Shaping a nanobody against a HicB family antitoxin

The target is a type II toxin-antitoxin system HicB family antitoxin from an unclassified Bosea, possibly just one domain of it: MPRVIALIHQSAGVFGISFPDFPGCLCSADSLDETLRRGTRALTRHVAAMVADGLAIPAPRPLAALRTAPDFAEDIAEAVRIVAVDLPVPEPRPFAPAGAARIGLGWH

The starting binder is a 122-residue nanobody: QWQLVESGGGLVQAGGSLRLSCTASGFTLSDYNVGWYRQTAGNEREWVAFILKTGRTFYADSVKGRFTISRDNAKNTVYLQMNSLKPEDTAVYYCAATDDDGSAYPSLMRYWGQGTPVTVSS

Predicted starting complex, target first:
């Protein structure tokens, strides 16, 4: 099962988690354990939403590849924890109805 | 009745700067994670920047070092300072808010603004 690299940062007693291969999948909490639990749930929801939109899920890069990418060198150096989490199994068919099909807005 | 209103868009030459504002009414924006998104015709909405309720900020790789998201809770407003603008930054910019945990993915946002167009000319 492919593993997704997560970076955990801390500032002023608050932890944040981010996923370099899933930009925009982010959360924070007051402890490392809670941040990881919430981050894992966030990744599951993020991947499910991408699948529901018909997007291909990117192949996660291993840590060695991320270390050589200039966009992530500082983030990796500043992380208080680096973890690998299993890429979640996407929900085959999300229950949610079609997105907001509003007159004049045209969402999804 | 809730509302998010973006302002500050316009036409600017490459290398220039703009500051976008996103002001909420009908709800307290400090209770929400807030993001900026952009969209070009025929393409999906792209996440640009995100600020968590805690104040921690995150940026898409394409804008790191050039854009800064910030929050002024007293004004119920979130800003996007856009510097060193490039023609590739041309889009309609939207702000969005969610009380949901952990993703700025567009389908997971609860409230959306109507958008403010930004054009960066060469």
């Amino acid at each position: 099962m492919p593993r997704v690299i997560a970076l955990i940062h801390q500032s002023a007693g608050v932890f944040g988690i981010s996923f370099p291969d899933f930009p925009g999948c982010l959360c924070s909490a007051d402890s490392l354990d809670e941040t990881l639990r919430r981050g894992t749930r966030a990744l599951t929801r993020h991947v499910a939403a991408m699948v529901a939109d018909g997007l291909a899920i990117p192949a996660p890069r291993p840590l060695a590849a991320l270390r050589t990418a200039p966009d992530f060198a500082e983030d990796i150096a500043e992380a208080v924890r680096i973890v690998a989490v299993d890429l979640p199994v996407p929900e085959p068919r999300p229950f949610a109805p079609a997105g907001a099909a509003r007159i004049g807005l045209g969402w999804h | 009745q809730w509302q998010l209103v973006e302002s500050g868009g316009g036409l600017v030459q490459a290398g220039g700067s703009l500051r976008l504002s996103c002001t909420a009414s009908g709800f307290t924006l400090s209770d929400y994670n807030v993001g900026w998104y952009r969209q070009t015709a025929g393409n999906e909405r792209e996440w640009v920047a995100f600020i968590l309720k805690t104040g921690r900020t995150f940026y898409a790789d394409s804008v790191k070092g050039r854009f800064t998201i910030s929050r002024d809770n007293a004004k119920n407003t979130v800003y996007l300072q856009m510097n060193s603008l490039k023609p590739e930054d041309t889009a309609v910019y939207y702000c969005a808010a969610t009380d949901d945990d952990g993703s700025a993915y567009p389908s997971l946002m609860r409230y959306w603004g109507q958008g403010t167009p930004v054009t960066v000319s060469s």

Residues are numbered sequentially along each chain, not by an antibody scheme. Every structure and binding outcome here is computed rather than measured.

The site spans target strands carrying His9, Gly16 and Ser18, a loop from Pro23 to Leu26, and a helix from Arg38 to Asp53. The nanobody's CDR2 loop lies against the strands and Leu26, while its CDR3 meets the target's loop and helix.

What happens when binder alanine 104 is changed to tyrosine? This CDR3 residue rests on target Gly24, and their backbones share a hydrogen bond. Predicted binding is reduced. The variant cannot be placed reliably on the target, perhaps because a ring will not fit where the backbones meet.

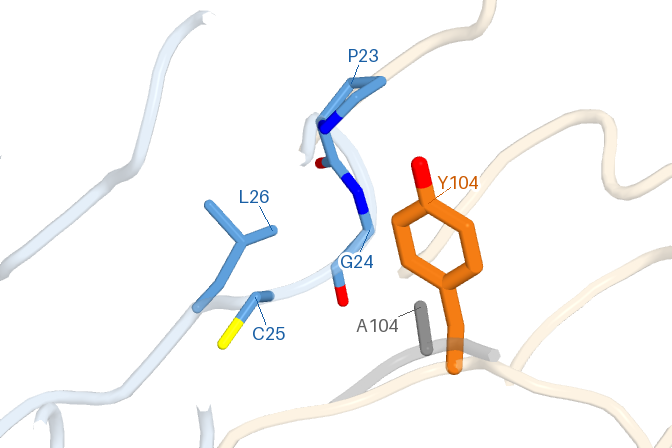
Alanine 104 to tyrosine near target Pro23 through Leu26, with the old side chain gray, the new one orange and target residues blue. Only one of the repeated predictions is pictured each time, with dashes for its possible hydrogen bonds; the text counts only contacts that most of the models share.

How does glycine 102 to arginine fare? Binder Gly102, also in CDR3, pairs its backbone with that of target Leu26. The edit is a predicted loss, and no dependable binding arrangement emerges. A long side chain may disrupt that close approach.

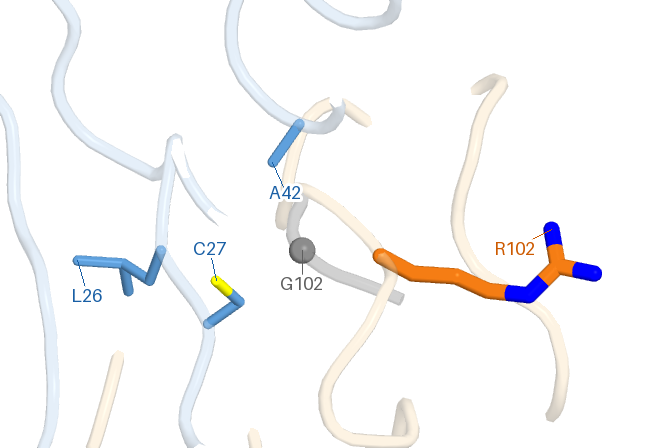
Glycine 102 to arginine, with target Leu26, Cys27 and Ala42.

What about glycine 102 to tryptophan, at the same backbone bond to target Leu26? The calculation disfavors it, and the nanobody's placement is again uncertain. With both charged and aromatic replacements losing, bulk or lost backbone flexibility seems the likely cause.

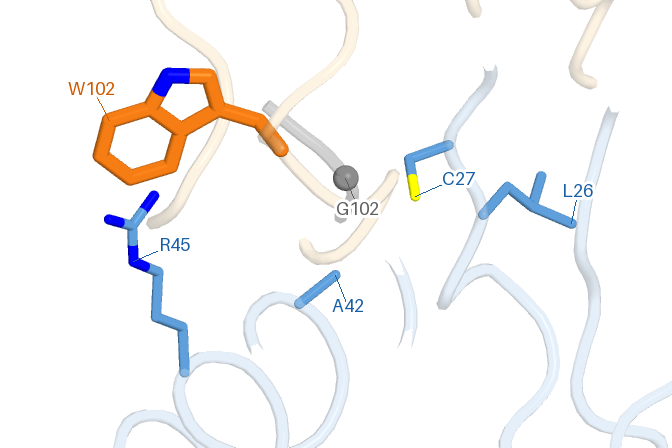
Glycine 102 to tryptophan, with target Leu26, Cys27, Ala42 and Arg45.

What does leucine 108 to valine do? This CDR3 leucine lies against Arg45 and Ala49 on the target helix. Predicted affinity is lower, so the starting sequence remains the best design so far. Valine may be too short to reach the helix, though the modelled complex is too uncertain to tell.

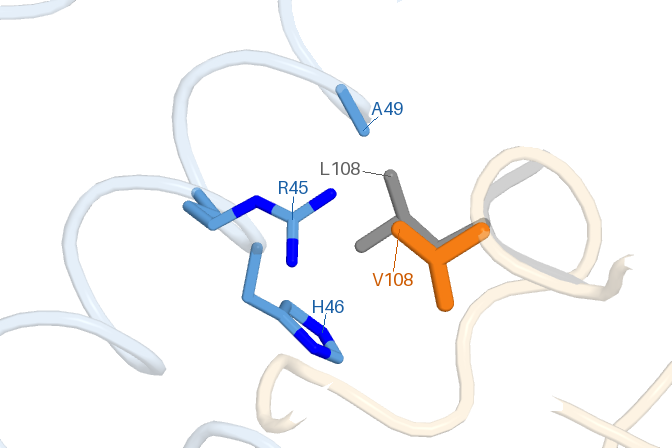
Leucine 108 to valine, laid onto the earlier design's pose beside target Arg45, His46 and Ala49.

What follows from changing phenylalanine 58 to arginine? The CDR2 ring touches target Ser18 and Leu26. This round brings a predicted gain, and the edit is kept. Arg58 still leans on Leu26 and now hydrogen bonds to Ser18, which suggests that a long chain with a polar tip suits this partly polar patch. The nanobody also shifts: its Glu44 forms a salt bridge with target Arg102, and its Trp47 meets target Trp107.

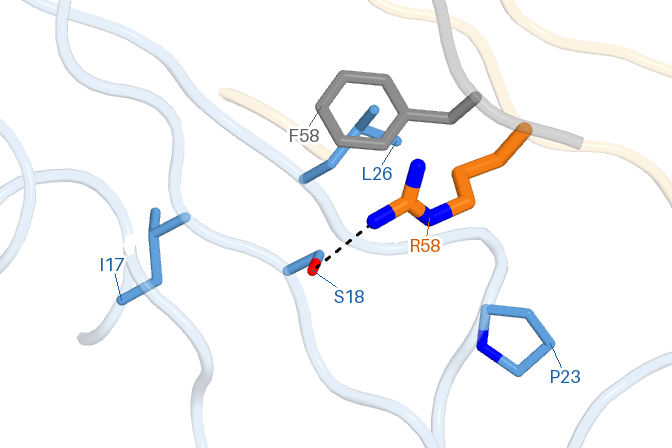
Phenylalanine 58 to arginine, with target Ile17, Ser18, Pro23 and Leu26.

How do arginine 56 to asparagine and tyrosine 105 to threonine fare together? Binder Arg56 now rests on target Gly16. Binder Tyr105 covers target His46, Ala49, Met50, Asp53, Leu55 and Trp107, and hydrogen bonds to Asp53. The pair is a large predicted loss. Asn56 only grazes the strands, while Thr105 hydrogen bonds to His46 and touches Ala49. Binder Ser107 bonds to Asp53, but the recently gained Glu44 and Trp47 contacts disappear. Thinner packing is a plausible cause, though neither edit can be blamed alone.

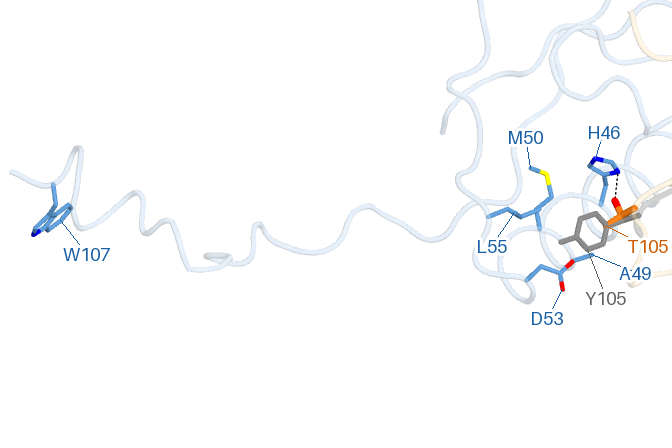
Tyrosine 105 to threonine, with target His46, Ala49, Met50, Asp53, Leu55 and Trp107.

What is the effect of leucine 52 to phenylalanine? This CDR2 leucine sits on target Leu26 and Cys27. The variant is inferior by the score. Phe52 keeps only Leu26, and binder Trp47 leaves target Gly24, although binder Tyr37 reaches target Trp107. The rigid ring may fit less well than a branched chain.

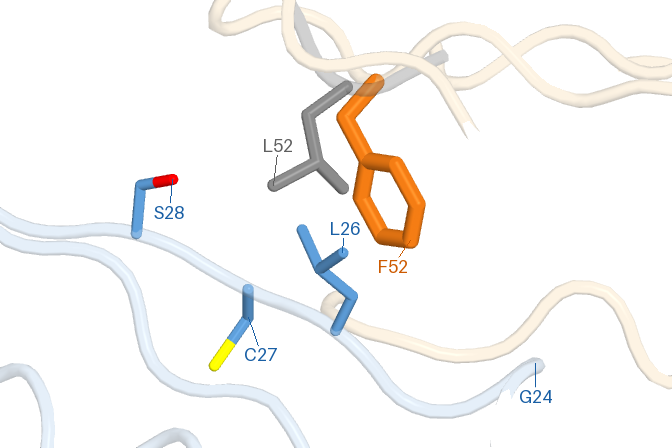
Leucine 52 to phenylalanine, with target Gly24, Leu26, Cys27 and Ser28.

What comes of glycine 102 to valine, where the binder's backbone bonds to target Leu26? Predicted binding is reduced. Val102 keeps the bond and adds packing against Leu26, but the nanobody moves. It gains contacts with target Val14, Gly24 and Ser28, while losing others with target His46, Arg102 and Trp107. Even a modest side chain here seems to force a rearrangement.

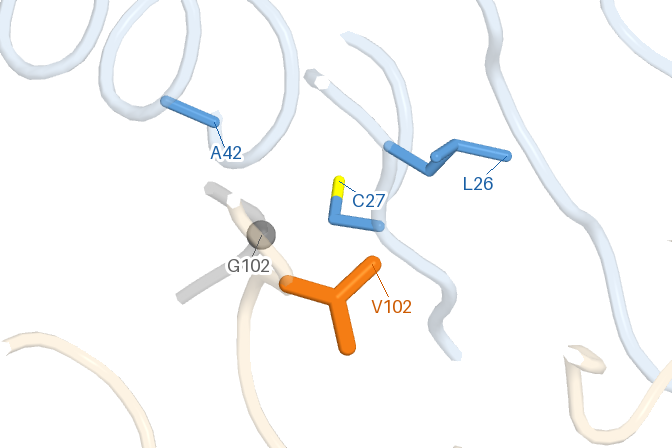
Glycine 102 to valine, with target Leu26, Cys27 and Ala42.

What happens with arginine 56 to isoleucine, where the binder rests on target Gly16? Predicted affinity is higher, and Ile56 joins Arg58 in the best design so far. It merely brushes the target's strands and Leu26, so its own contacts do not explain the gain. Elsewhere, binder Leu52 reaches target Ser28 and binder Lys64 recovers a salt bridge with target Asp75, while binder Glu44 loses its bridge.

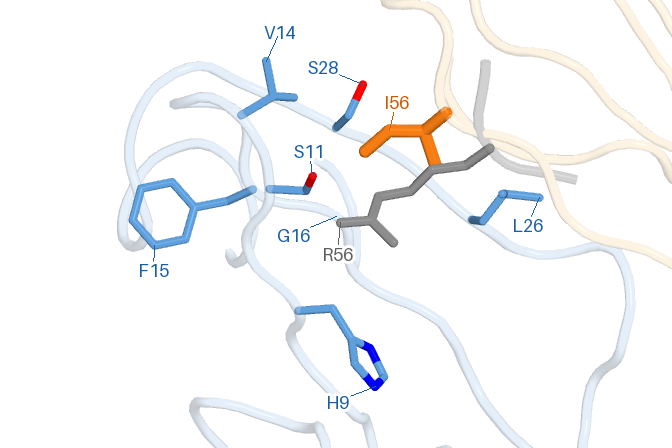
Arginine 56 to isoleucine, with target Val14, Phe15, Gly16, Leu26 and Ser28.

How does leucine 52 to phenylalanine behave in this setting? The binder's leucine now touches target Leu26, Cys27 and Ser28. The calculation strongly disfavors the edit. Phe52 gives up Ser28, while binder Trp47 picks up Leu26. Such small changes leave the size of the drop unexplained.

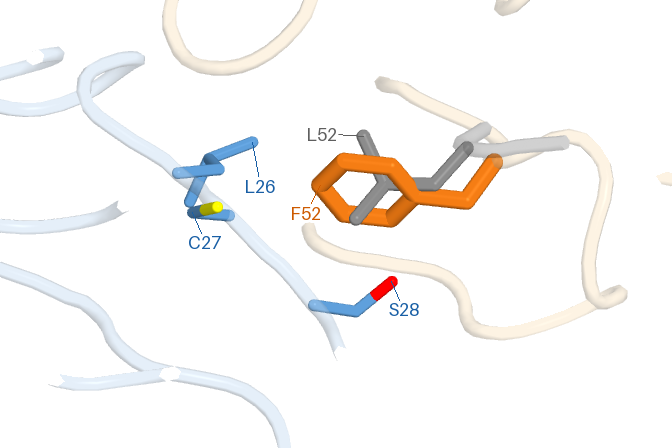
Leucine 52 to phenylalanine, with target Leu26, Cys27 and Ser28.

What about isoleucine 56 to tyrosine, replacing a binder side chain that skims the strands and Leu26? Predicted binding is improved, and the edit carries forward. Tyr56 lies against target His9, Gly16, Ile17 and Leu26, and hydrogen bonds to His9. Because Gly16 has no side chain, it probably leaves a flat space that a ring can cover.

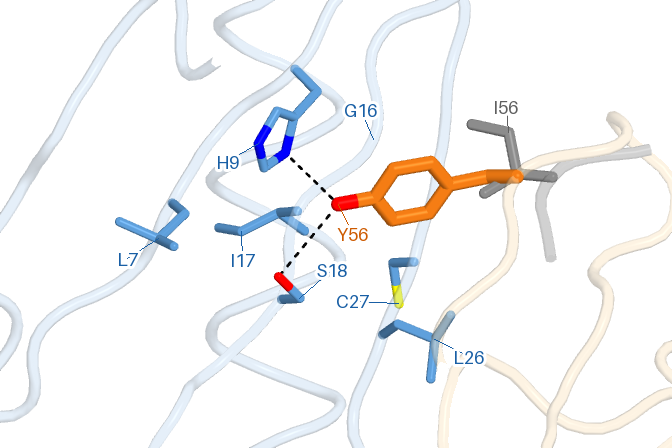
Isoleucine 56 to tyrosine, with target His9, Gly16, Ile17 and Leu26.

What does changing arginine 58 to phenylalanine, its starting identity, do now? The binder's arginine touches target His9, Ser18 and Leu26, hydrogen bonding to the first two. Predicted affinity is much lower. Phe58 contacts Gly16, Ser18 and Leu26 but cannot make those bonds. The nanobody shifts, and its Tyr56 bonds to the backbone of His9 instead. Arginine's polar tip appears to help hold CDR2 in place.

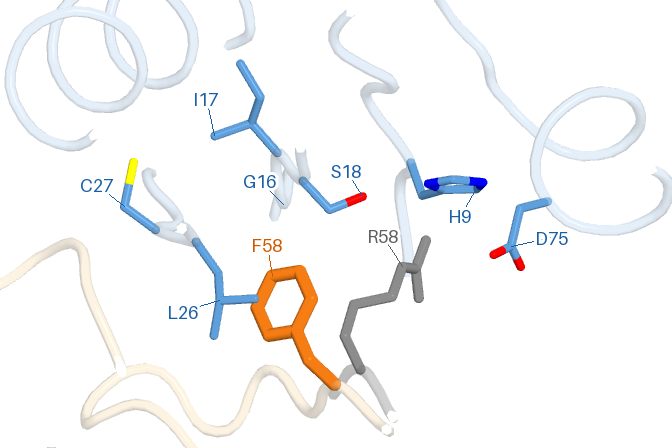
Arginine 58 to phenylalanine, with target His9, Gly16, Ser18 and Leu26.

How does leucine 52 to phenylalanine fare alongside binder Tyr56? The leucine still meets target Leu26, Cys27 and Ser28. The result is a predicted loss. Phe52 keeps those partners and binder Arg58 gains a salt bridge with target Asp75, but Tyr56 loses its His9 bond and its packing against Ile17 and Leu26. The larger residue may unsettle its neighbors.

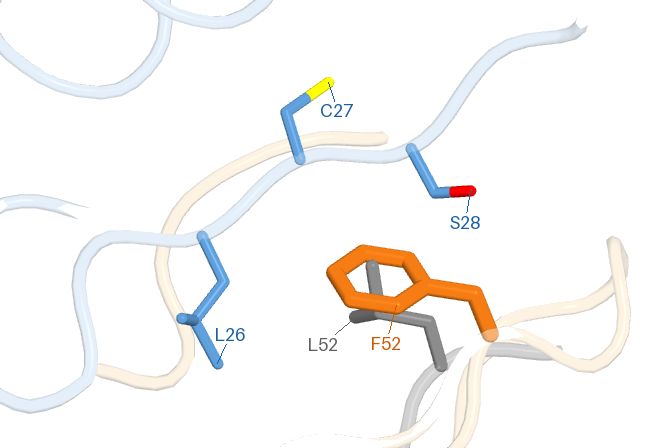
Leucine 52 to phenylalanine, beside target Leu26 through Ser28.

What follows from serine 103 to glutamine? This CDR3 serine nestles against target His46 and hydrogen bonds to it. Predicted binding is sharply reduced. Gln103 leaves His46 and only grazes target Gly24 and Leu26, while binder Tyr56 loses its His9 bond and Leu26 contact. Glutamine is probably too long to bond where serine does.

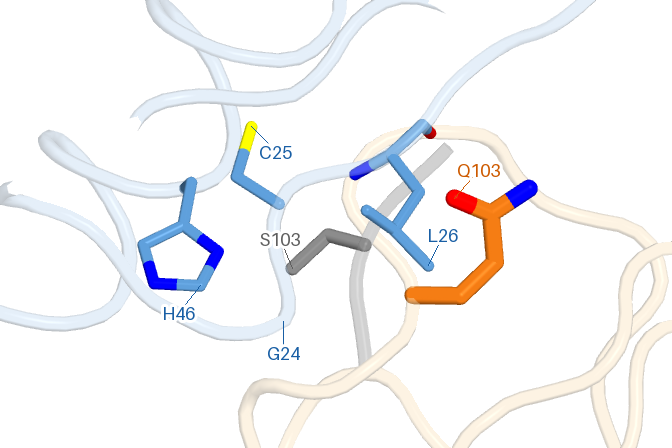
Serine 103 to glutamine, with target Gly24, Cys25, Leu26 and His46.

What do tyrosine 56 to phenylalanine and tyrosine 105 to leucine do together? Binder Tyr56 bonds to target His9 and covers Gly16, Ile17 and Leu26. Binder Tyr105 bonds to target Asp53 and touches His46, Ala49, Met50 and Leu55. The calculation favors the pair, and both edits are kept. Phe56 trades His9 for Ser18, Leu105 retains His46, Ala49 and Met50, and binder Ser107 takes up a bond to Asp53. Nonpolar packing may matter more here than the tyrosine hydroxyls, but the credit cannot be divided between the edits.

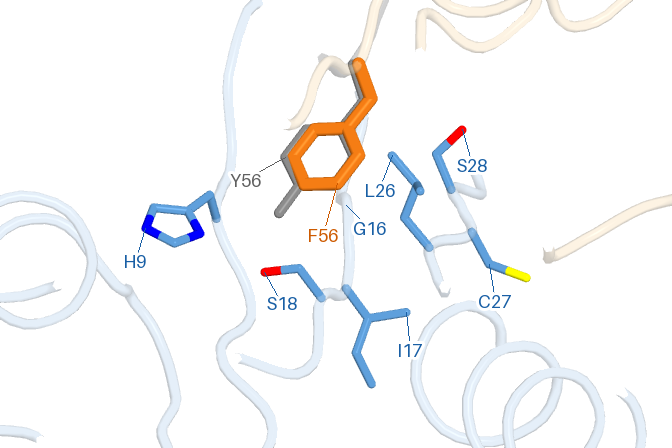
Tyrosine 56 to phenylalanine, with target His9, Gly16, Ile17, Ser18 and Leu26.

And phenylalanine 56 to tyrosine, combined with serine 103 to asparagine? Binder Phe56 covers target Gly16, Ile17, Ser18 and Leu26, while binder Ser103 bonds to target His46. This round is inferior by the score, so neither edit stays. Yet the old contacts survive, Tyr56 adds hydrogen bonds to target His9 and Ser18, and Asn103 adds one to the backbone of target Ala42. The contacts do not explain the loss, and either edit could be responsible.

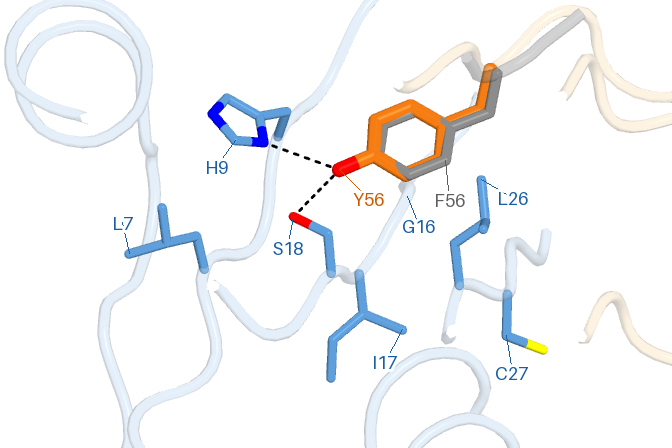
Phenylalanine 56 to tyrosine, with target His9, Gly16, Ile17, Ser18 and Leu26.

The best design overall carries Phe56, Arg58 and Leu105, with a confidently modelled interface and predicted binding far better than at the start: QWQLVESGGGLVQAGGSLRLSCTASGFTLSDYNVGWYRQTAGNEREWVAFILKTGFTRYADSVKGRFTISRDNAKNTVYLQMNSLKPEDTAVYYCAATDDDGSALPSLMRYWGQGTPVTVSS

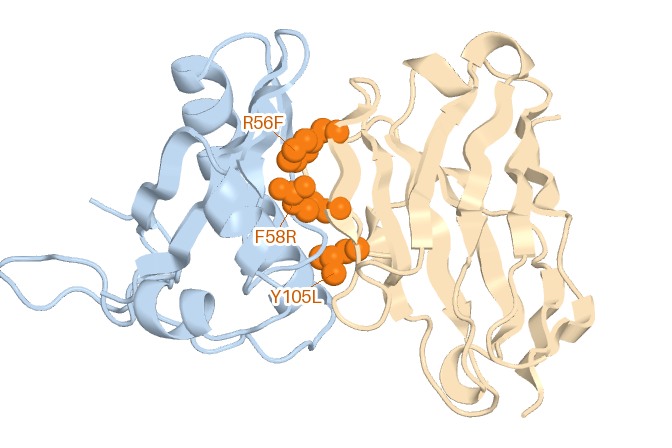
The whole final complex, with the target pale blue, the binder pale orange and side chains that differ from the start as orange spheres.

On the target's strands, the predictions favor an aromatic ring at binder position 56 to cover Gly16, Ile17 and Leu26, and arginine at 58 to hydrogen bond with His9 and Ser18. They prefer leucine at 52 against target Leu26 through Ser28. Along the target's loop, they favor small residues, binder Gly102 and Ala104, whose backbones pair with Leu26 and Gly24.

On the helix, the favored design keeps binder Ser103 bonded to target His46, with leucines at 105 and 108 around target Ala49. Binder Asp100 and Asp101 form salt bridges with target Arg45 and Arg38, though no edit tests them. The predictions argue against added bulk at binder positions 52, 102 and 104, glutamine at 103, valine at 108 and phenylalanine at 58, and they do not reliably reward extra hydrogen bonds.